The target is S-adenosylmethionine decarboxylase proenzyme from a Thermoproteota archaeon: MGVREQLEATNLLEIGKHVIADIRIDKNSPYLNNVNLVRELLYEAAKLANIKILDEKYVVFENTGGISMILFIAESHISIHTWPEWGYAAIDIFTCGEKTNPWEAYMYIIRKLKPKYINVIEIKRGFSVSE

The starting design is a 94-residue minibinder: QTSMEEIREILKEVLKDGGDDDVEKAAAKFKKFRVRSNGNKIVFTLELNPDEDDDDIYDVVFMLMKYFINRFSSRRSRRRSREEEERRRRRRRQ

Folding the sequences together gives this model.
Amino acid sequence: MGVREQLEATNLLEIGKHVIADIRIDKNSPYLNNVNLVRELLYEAAKLANIKILDEKYVVFENTGGISMILFIAESHISIHTWPEWGYAAIDIFTCGEKTNPWEAYMYIIRKLKPKYINVIEIKRGFSVSE
Amino acid sequence: QTSMEEIREILKEVLKDGGDDDVEKAAAKFKKFRVRSNGNKIVFTLELNPDEDDDDIYDVVFMLMKYFINRFSSRRSRRRSREEEERRRRRRRQ
């Protein structure tokens, strides 16, 4: 059972995957301005992606009720920023290591938030390794 | 470069036991489905049909996203050795 998955990329070392998303959701969604629901959302998404949570920080913006929440996870982060006034959320999931899957966390979030507009990018993070 | 025609073809492949009606039901869930890939990036832009009101739409979304993620992360590029890429570049310049 040989290892052939990185032969073409002998000069490229992938450190991790970064999923970055913009979504539009119903302006009445409680996920735009309820801290406890947003926390539950991110913690469950991390568990489904096999991500160990190390710490949490959040801010609630007074005028809008918008939330910025970040989970510090082993070797990276998962975060969400909400704009209730636009029905908009920005999601950032960066995981390192081959056993983690940021797409599993993202897909859980999408099923809960039920966006009708999705713009999402995956970026392979890494650098060239000279031989 | 993705079109709804290409999406229907993929749905035919993924929904093996479904008929043309099942493919069209799945395709109708989208107003827009675009995907691009270059080097280290995969970009999806989706606009979902607002008339779809249940979790089935996200099952289709996940099925299609997984298809493209697997396709663009396959070992296909590992078989394009540096020699093959150089030969193709030389042929294009001639």

The site combines a target strand, K116 to K124, with a helix bearing W103, M107, I110 and R111, joined by a loop through K114 and P115. The binder pairs its second strand with the target's strand and lays its third helix against the helix and loop. Below, changed residues are always the binder's, and the partners they touch are the target's. Nothing here was made or tested, so all structures and binding effects are predictions.

## Design 1

The changes are N40S, F44Q, L46F and R80I. N40 hydrogen-bonds to and rests against K124, F44 packs against W103 and V120, L46 meets I118, and R80 has no steady partner. Their predicted effect is to weaken binding.

The pose shifts. Backbone pairing survives and F46 still meets I118, but S40 and Q44 lose their side-chain contacts. Polar glutamine may be a poor match for hydrophobic W103 and V120.

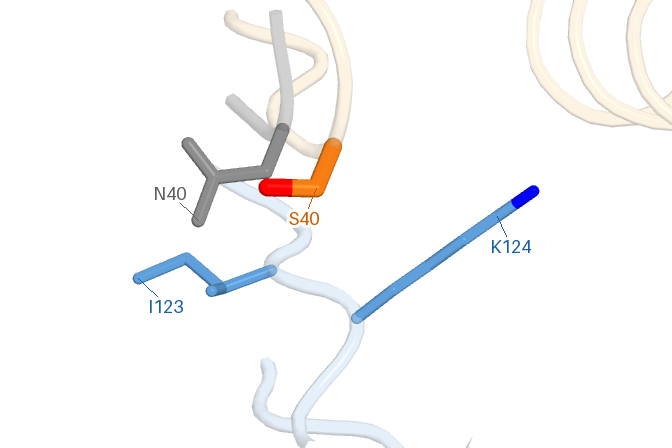
N40S near target I123 and K124, with the old side chain gray, the new one orange and target residues blue. Dashes in these pictures mark polar contacts in a single prediction; the text follows the consensus of the predictions, so the two can differ.

## Design 2

Next come N40S, F44L, D59E and F62H. N40 and F44 sit as before, D59 forms a salt bridge with R111, and F62 covers M107, I110 and R111. The computed verdict is a loss.

L44 keeps V120 but misses W103, and E59 only grazes R111. H62 hydrogen-bonds to R111 but leaves I110, while S40 keeps only its backbone bond. Any of these losses could contribute.

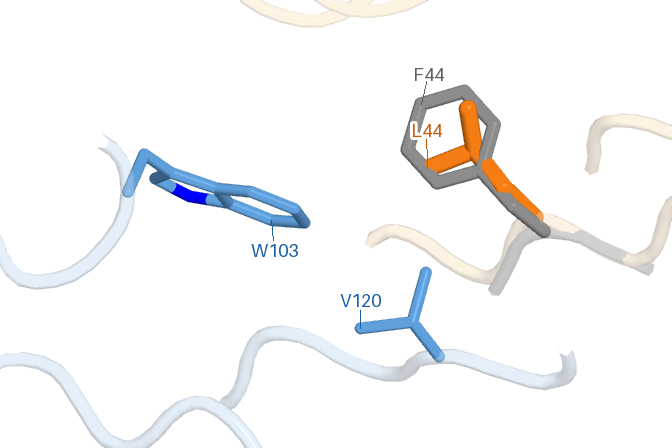
F44L beside target W103 and V120.

## Design 3

L46 packs against I118, and F62 against M107, I110 and R111. If the binder takes on L46I and F62V, its engagement with the target is predicted to improve. This becomes the running best.

Both positions actually give up packing, I46 with I118 and V62 with I110. However, binder D55 now leans on target K114, and binder M65 reaches target Y106. A smaller residue at 62 may let the helix settle closer, though the two changes cannot be separated.

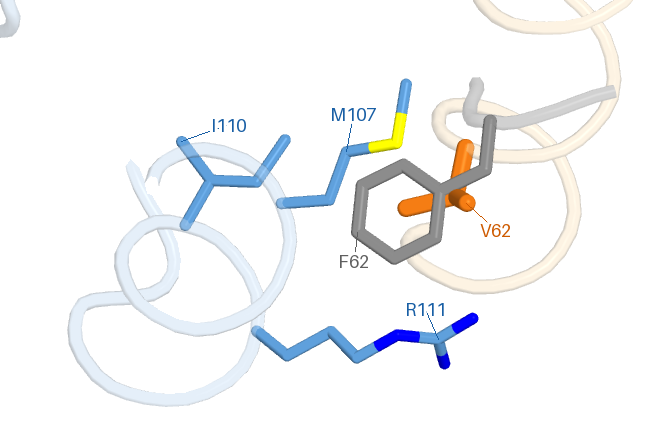
F62V among target M107, I110 and R111.

## Design 4

This design adds G39P, V43Q, K66Y and S73E. V43 touches I121 and K66 touches M107, while G39 and S73 have no steady partners. By the model's reckoning, it binds more strongly than the running best, and all four changes carry forward.

Q43 keeps I121 and hydrogen-bonds to N119. Y66 packs against W103 and M107 and hydrogen-bonds to E104. E73 forms a salt bridge with K124, despite the like charge of E122 nearby. P39 stays out of contact. The gain plausibly comes from adding polar partners while extending the packing.

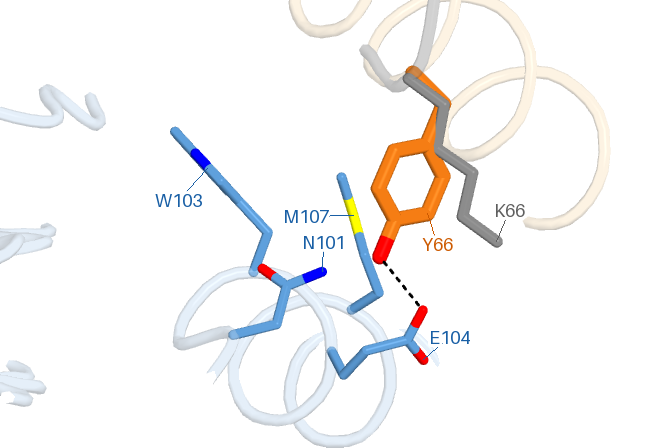
K66Y near target N101, W103, E104 and M107.

## Design 5

M63D changes a residue with no steady target contact, and F72Y changes one that rests on K124. From what the model says, the pair likely has no effect on binding, so the running best stands.

D63 stays clear and Y72 still rests on K124. The ring, common to both residues, probably supplies that contact.

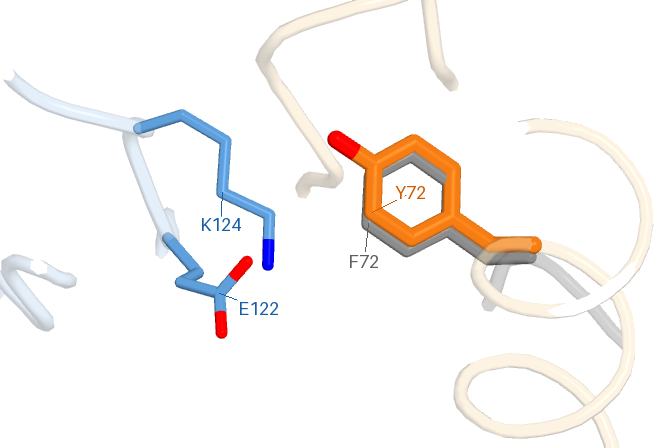
F72Y beside target E122 and K124.

## Design 6

The changes are V35I, T45E, E52N and R87T. V35 has no steady partner, T45 hydrogen-bonds to N119, E52 makes a backbone hydrogen bond with K116, and R87 bonds to target N11. Under these changes, predicted binding is unaffected.

E45 trades N119 for a hydrogen bond and packing with Y117, perhaps an even exchange. N52 keeps the backbone bond, and T87 lets go of N11 at no evident cost.

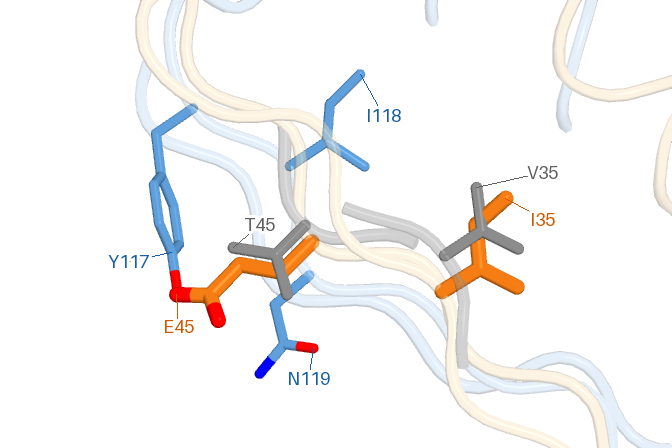
T45E and V35I, with target Y117, I118 and N119.

## Design 7

K41E, Q43E, F44R and L48F all alter the pairing strand. K41 touches I121 and I123, Q43 meets N119 and I121, F44 packs against W103 and V120, and L48 pairs with and rests on K116. Together they weaken predicted binding severely.

The model cannot place this binder reliably, so there are no new contacts to read. Burying a charged arginine against W103 and V120 is a plausible cause, but the other changes may share the blame.

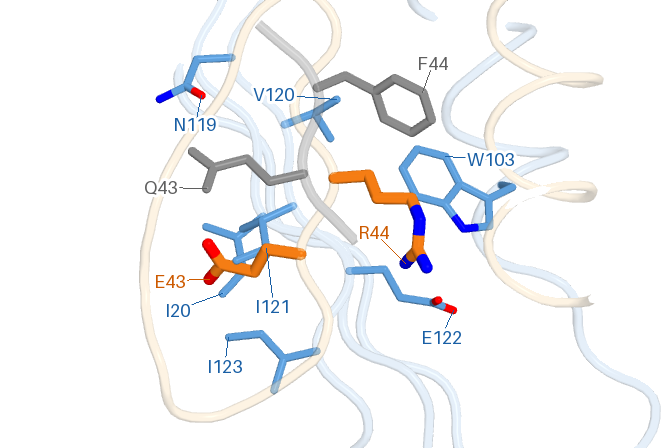
F44R and Q43E overlaid on the running best's pose, with target W103, N119, V120, I121 and their neighbors.

## Design 8

E9L changes a residue without steady target contact, and V61I changes one that just brushes I110 and I118. The computed verdict is neutral.

L9 makes no contact either, and I61 remains at the fringe of both isoleucines. An extra methyl group seems too little to create real packing.

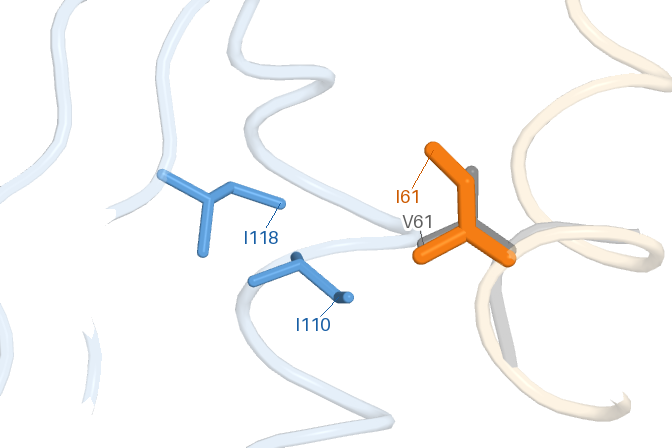
V61I near target I110 and I118.

## Design 9

K41 lies against I121 and I123, and T45 hydrogen-bonds to N119. If the binder takes on K41S and T45E, its engagement is expected to be preserved.

S41 touches both isoleucines, and E45 again turns to Y117. Lysine's length and charge appear unnecessary at 41.

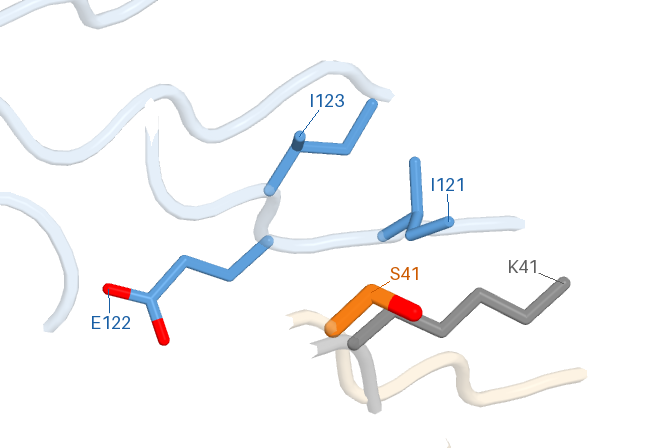
K41S beside target I121, E122 and I123.

## Design 10

Here the changes are N40T, D55E, R90P and Q94F. N40 pairs with the K124 backbone, D55 packs and forms a salt bridge with K114, R90 touches target L7, and Q94 is free. By the model's reckoning, this design binds as well as the running best.

T40 keeps the pairing, and E55 keeps both interactions with K114, suggesting that either acid serves. P90 drops L7 without apparent penalty.

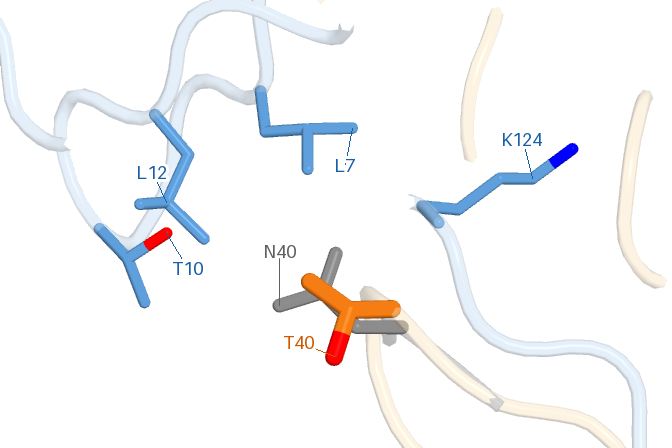
N40T with target L7, T10, L12 and K124.

## Design 11

This design carries I42T, I46V, D55P and R91Y. I42 and I46 pair with the backbones of E122 and I118, D55 holds K114, and R91 has no steady partner. From what the model says, these changes likely diminish binding greatly.

T42 and V46 keep their backbone bonds, but P55 loses K114 and the pose shifts, pulling binder N40 and K41 off the target strand. Proline removes the acid and may distort the helix, while the smaller strand residues could loosen the binder's own core.

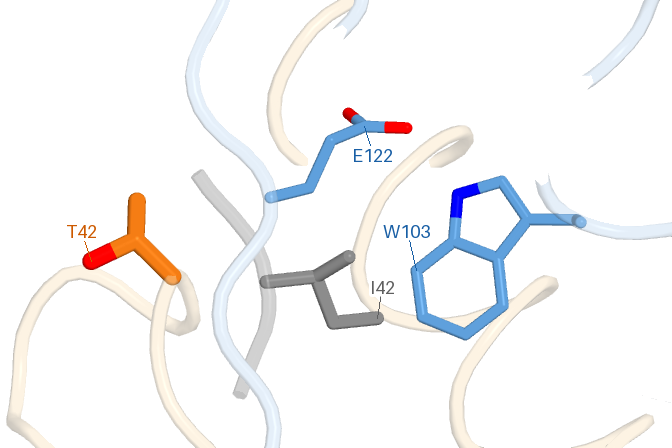
I42T near target W103 and E122.

## Design 12

N40D and F72Y both change residues that meet K124, the first through its backbone and the second through its ring. Under this pair, modelled binding is unchanged.

Both contacts persist. D40 forms no salt bridge with the lysine, consistent with this position contributing mainly through its backbone.

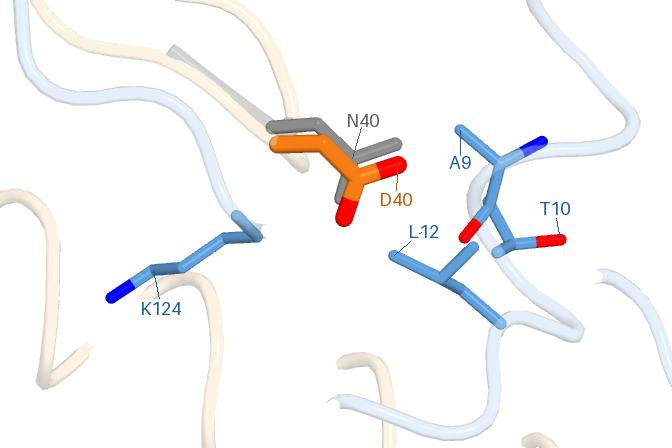
N40D with target A9, T10, L12 and K124.

## Design 13

The changes are N40H, I42L, F44M and E47K. N40 and I42 pair with K124 and E122, F44 packs against W103 and V120, and E47 rests on Y117. Their predicted effect is to leave binding as it is.

The pairing holds, though K47 only skims K116 and Y117, and binder M65 and Y66 slip off W103. M44 reaches both W103 and V120, which glutamine and leucine did not. A hydrophobic side chain that spans the two may be enough, even without a ring.

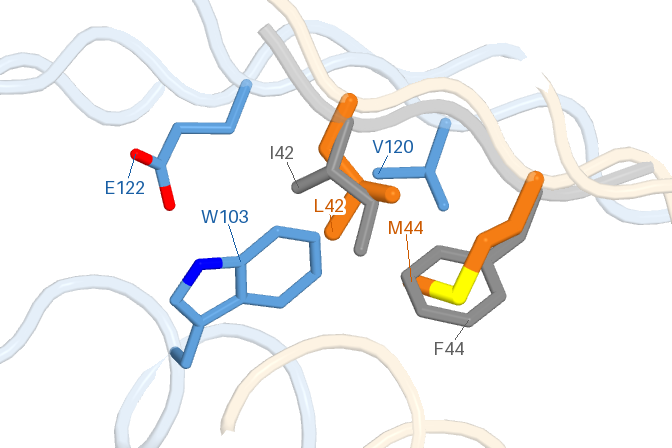
F44M and I42L with target W103, V120 and E122.

## Design 14

V62T changes a residue packed against M107 and R111, while R91S changes one with no steady partner. The computed verdict is neutral.

T62 keeps M107 and hydrogen-bonds to R111. Threonine has nearly valine's shape, and its hydroxyl probably suits this border between hydrophobic and charged surface.

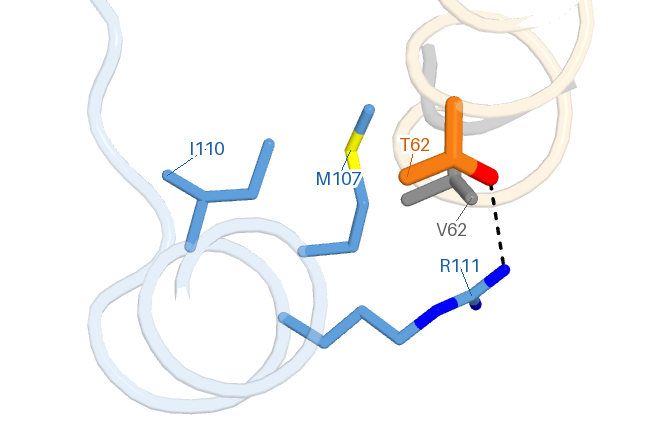
V62T among target M107, I110 and R111.

## Design 15

K41 touches I121 and I123, and T45 bonds to N119. With K41T and T45E, the binder's engagement is predicted to hold steady.

T41 keeps both isoleucines and E45 meets Y117, echoing design 9. This face of the strand seems to accept varied polar side chains.

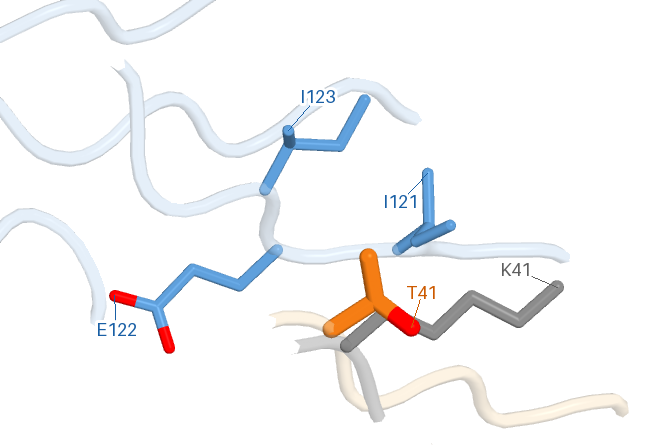
K41T beside target I121, E122 and I123.

## Design 16

Next are Y58L, D59E, V62D and R91I. Y58 packs against K114 and P115 and hydrogen-bonds to their backbones. D59 forms a salt bridge with R111, V62 touches M107 and R111, and R91 is free. By the model's reckoning, this design binds more weakly than the running best.

L58 has no hydroxyl for those bonds and touches only K114. As in design 2, E59 hardly reaches R111. D62 takes over the salt bridge but abandons M107, which apparently does not repay the combined losses.

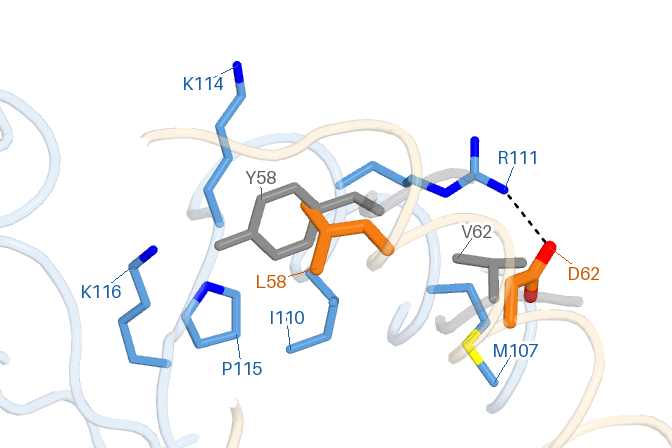
Y58L and V62D with target M107, I110, R111, K114, P115 and K116.

## Design 17

The changes are N49L, Y66A, R90H and Q94E. N49 brushes K116, Y66 engages W103, M107 and E104, R90 touches target L7, and Q94 is free. From what the model says, they likely have no effect on binding.

A66 retains only a glancing contact with M107, and H90 leaves L7. The contacts do not explain why so much can go, and the result cautions against crediting Y66 alone for design 4.

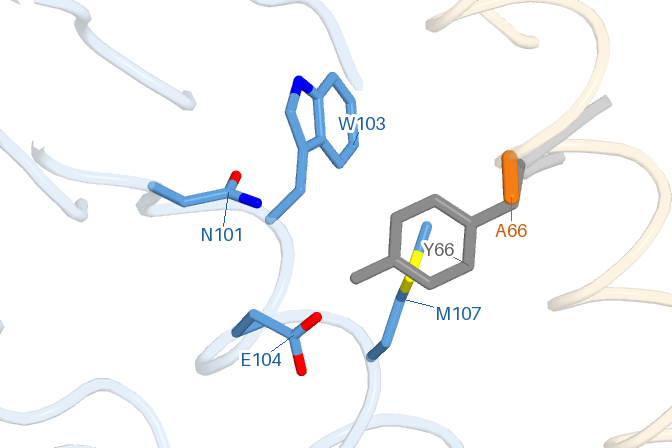
Y66A near target N101, W103, E104 and M107.

## Design 18

E52Q changes a residue whose backbone bonds to K116, and R90G changes the one touching target L7. Under these changes, predicted binding is unaffected.

Q52 keeps the bond, as asparagine did, so its charge seems dispensable. G90 loses L7, again with no visible cost.

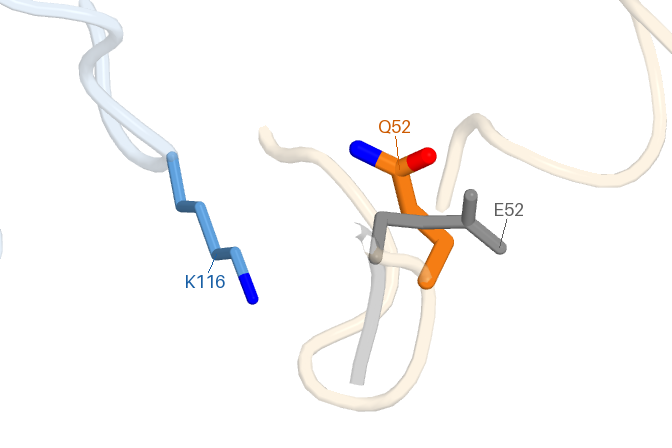
E52Q beside target K116.

## What this target wants

The overall best is design 4, carrying G39P, V43Q, L46I, F62V, K66Y and S73E relative to the start: QTSMEEIREILKEVLKDGGDDDVEKAAAKFKKFRVRSNPNKIQFTIELNPDEDDDDIYDVVVMLMYYFINRFESRRSRRRSREEEERRRRRRRQ

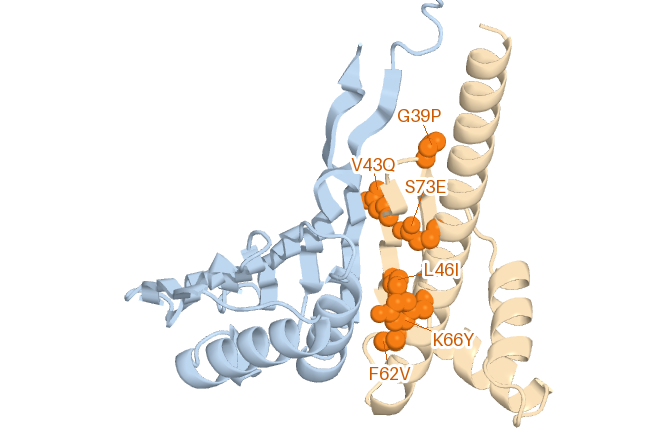
The final complex, with the target pale blue, the binder pale orange and side chains that differ from the start as orange spheres.

The predictions favor a binder strand that pairs through positions 40, 42, 44, 46 and 48 with the target backbone from K124 to K116. Position 44 does best with a hydrophobic side chain spanning W103 and V120, such as phenylalanine or methionine. Positions 40, 41 and 45 accept various polar residues.

On the binder helix, they favor an acid at 55 for K114, tyrosine at 58 for the K114–P115 loop, aspartate at 59 for R111, and a small branched residue at 62 against M107. Binder M65 and I69 add hydrophobic cover around W103. Q43, Y66 and E73 arrive together with a predicted gain, although Y66 appears replaceable, as do the tail contacts at 87 and 90.

The changes to avoid are polar or charged residues at 44, proline at 55, and those that give up the Y58 hydrogen bonds or the D59 salt bridge. Each appears only alongside other changes, so these warnings remain inferences.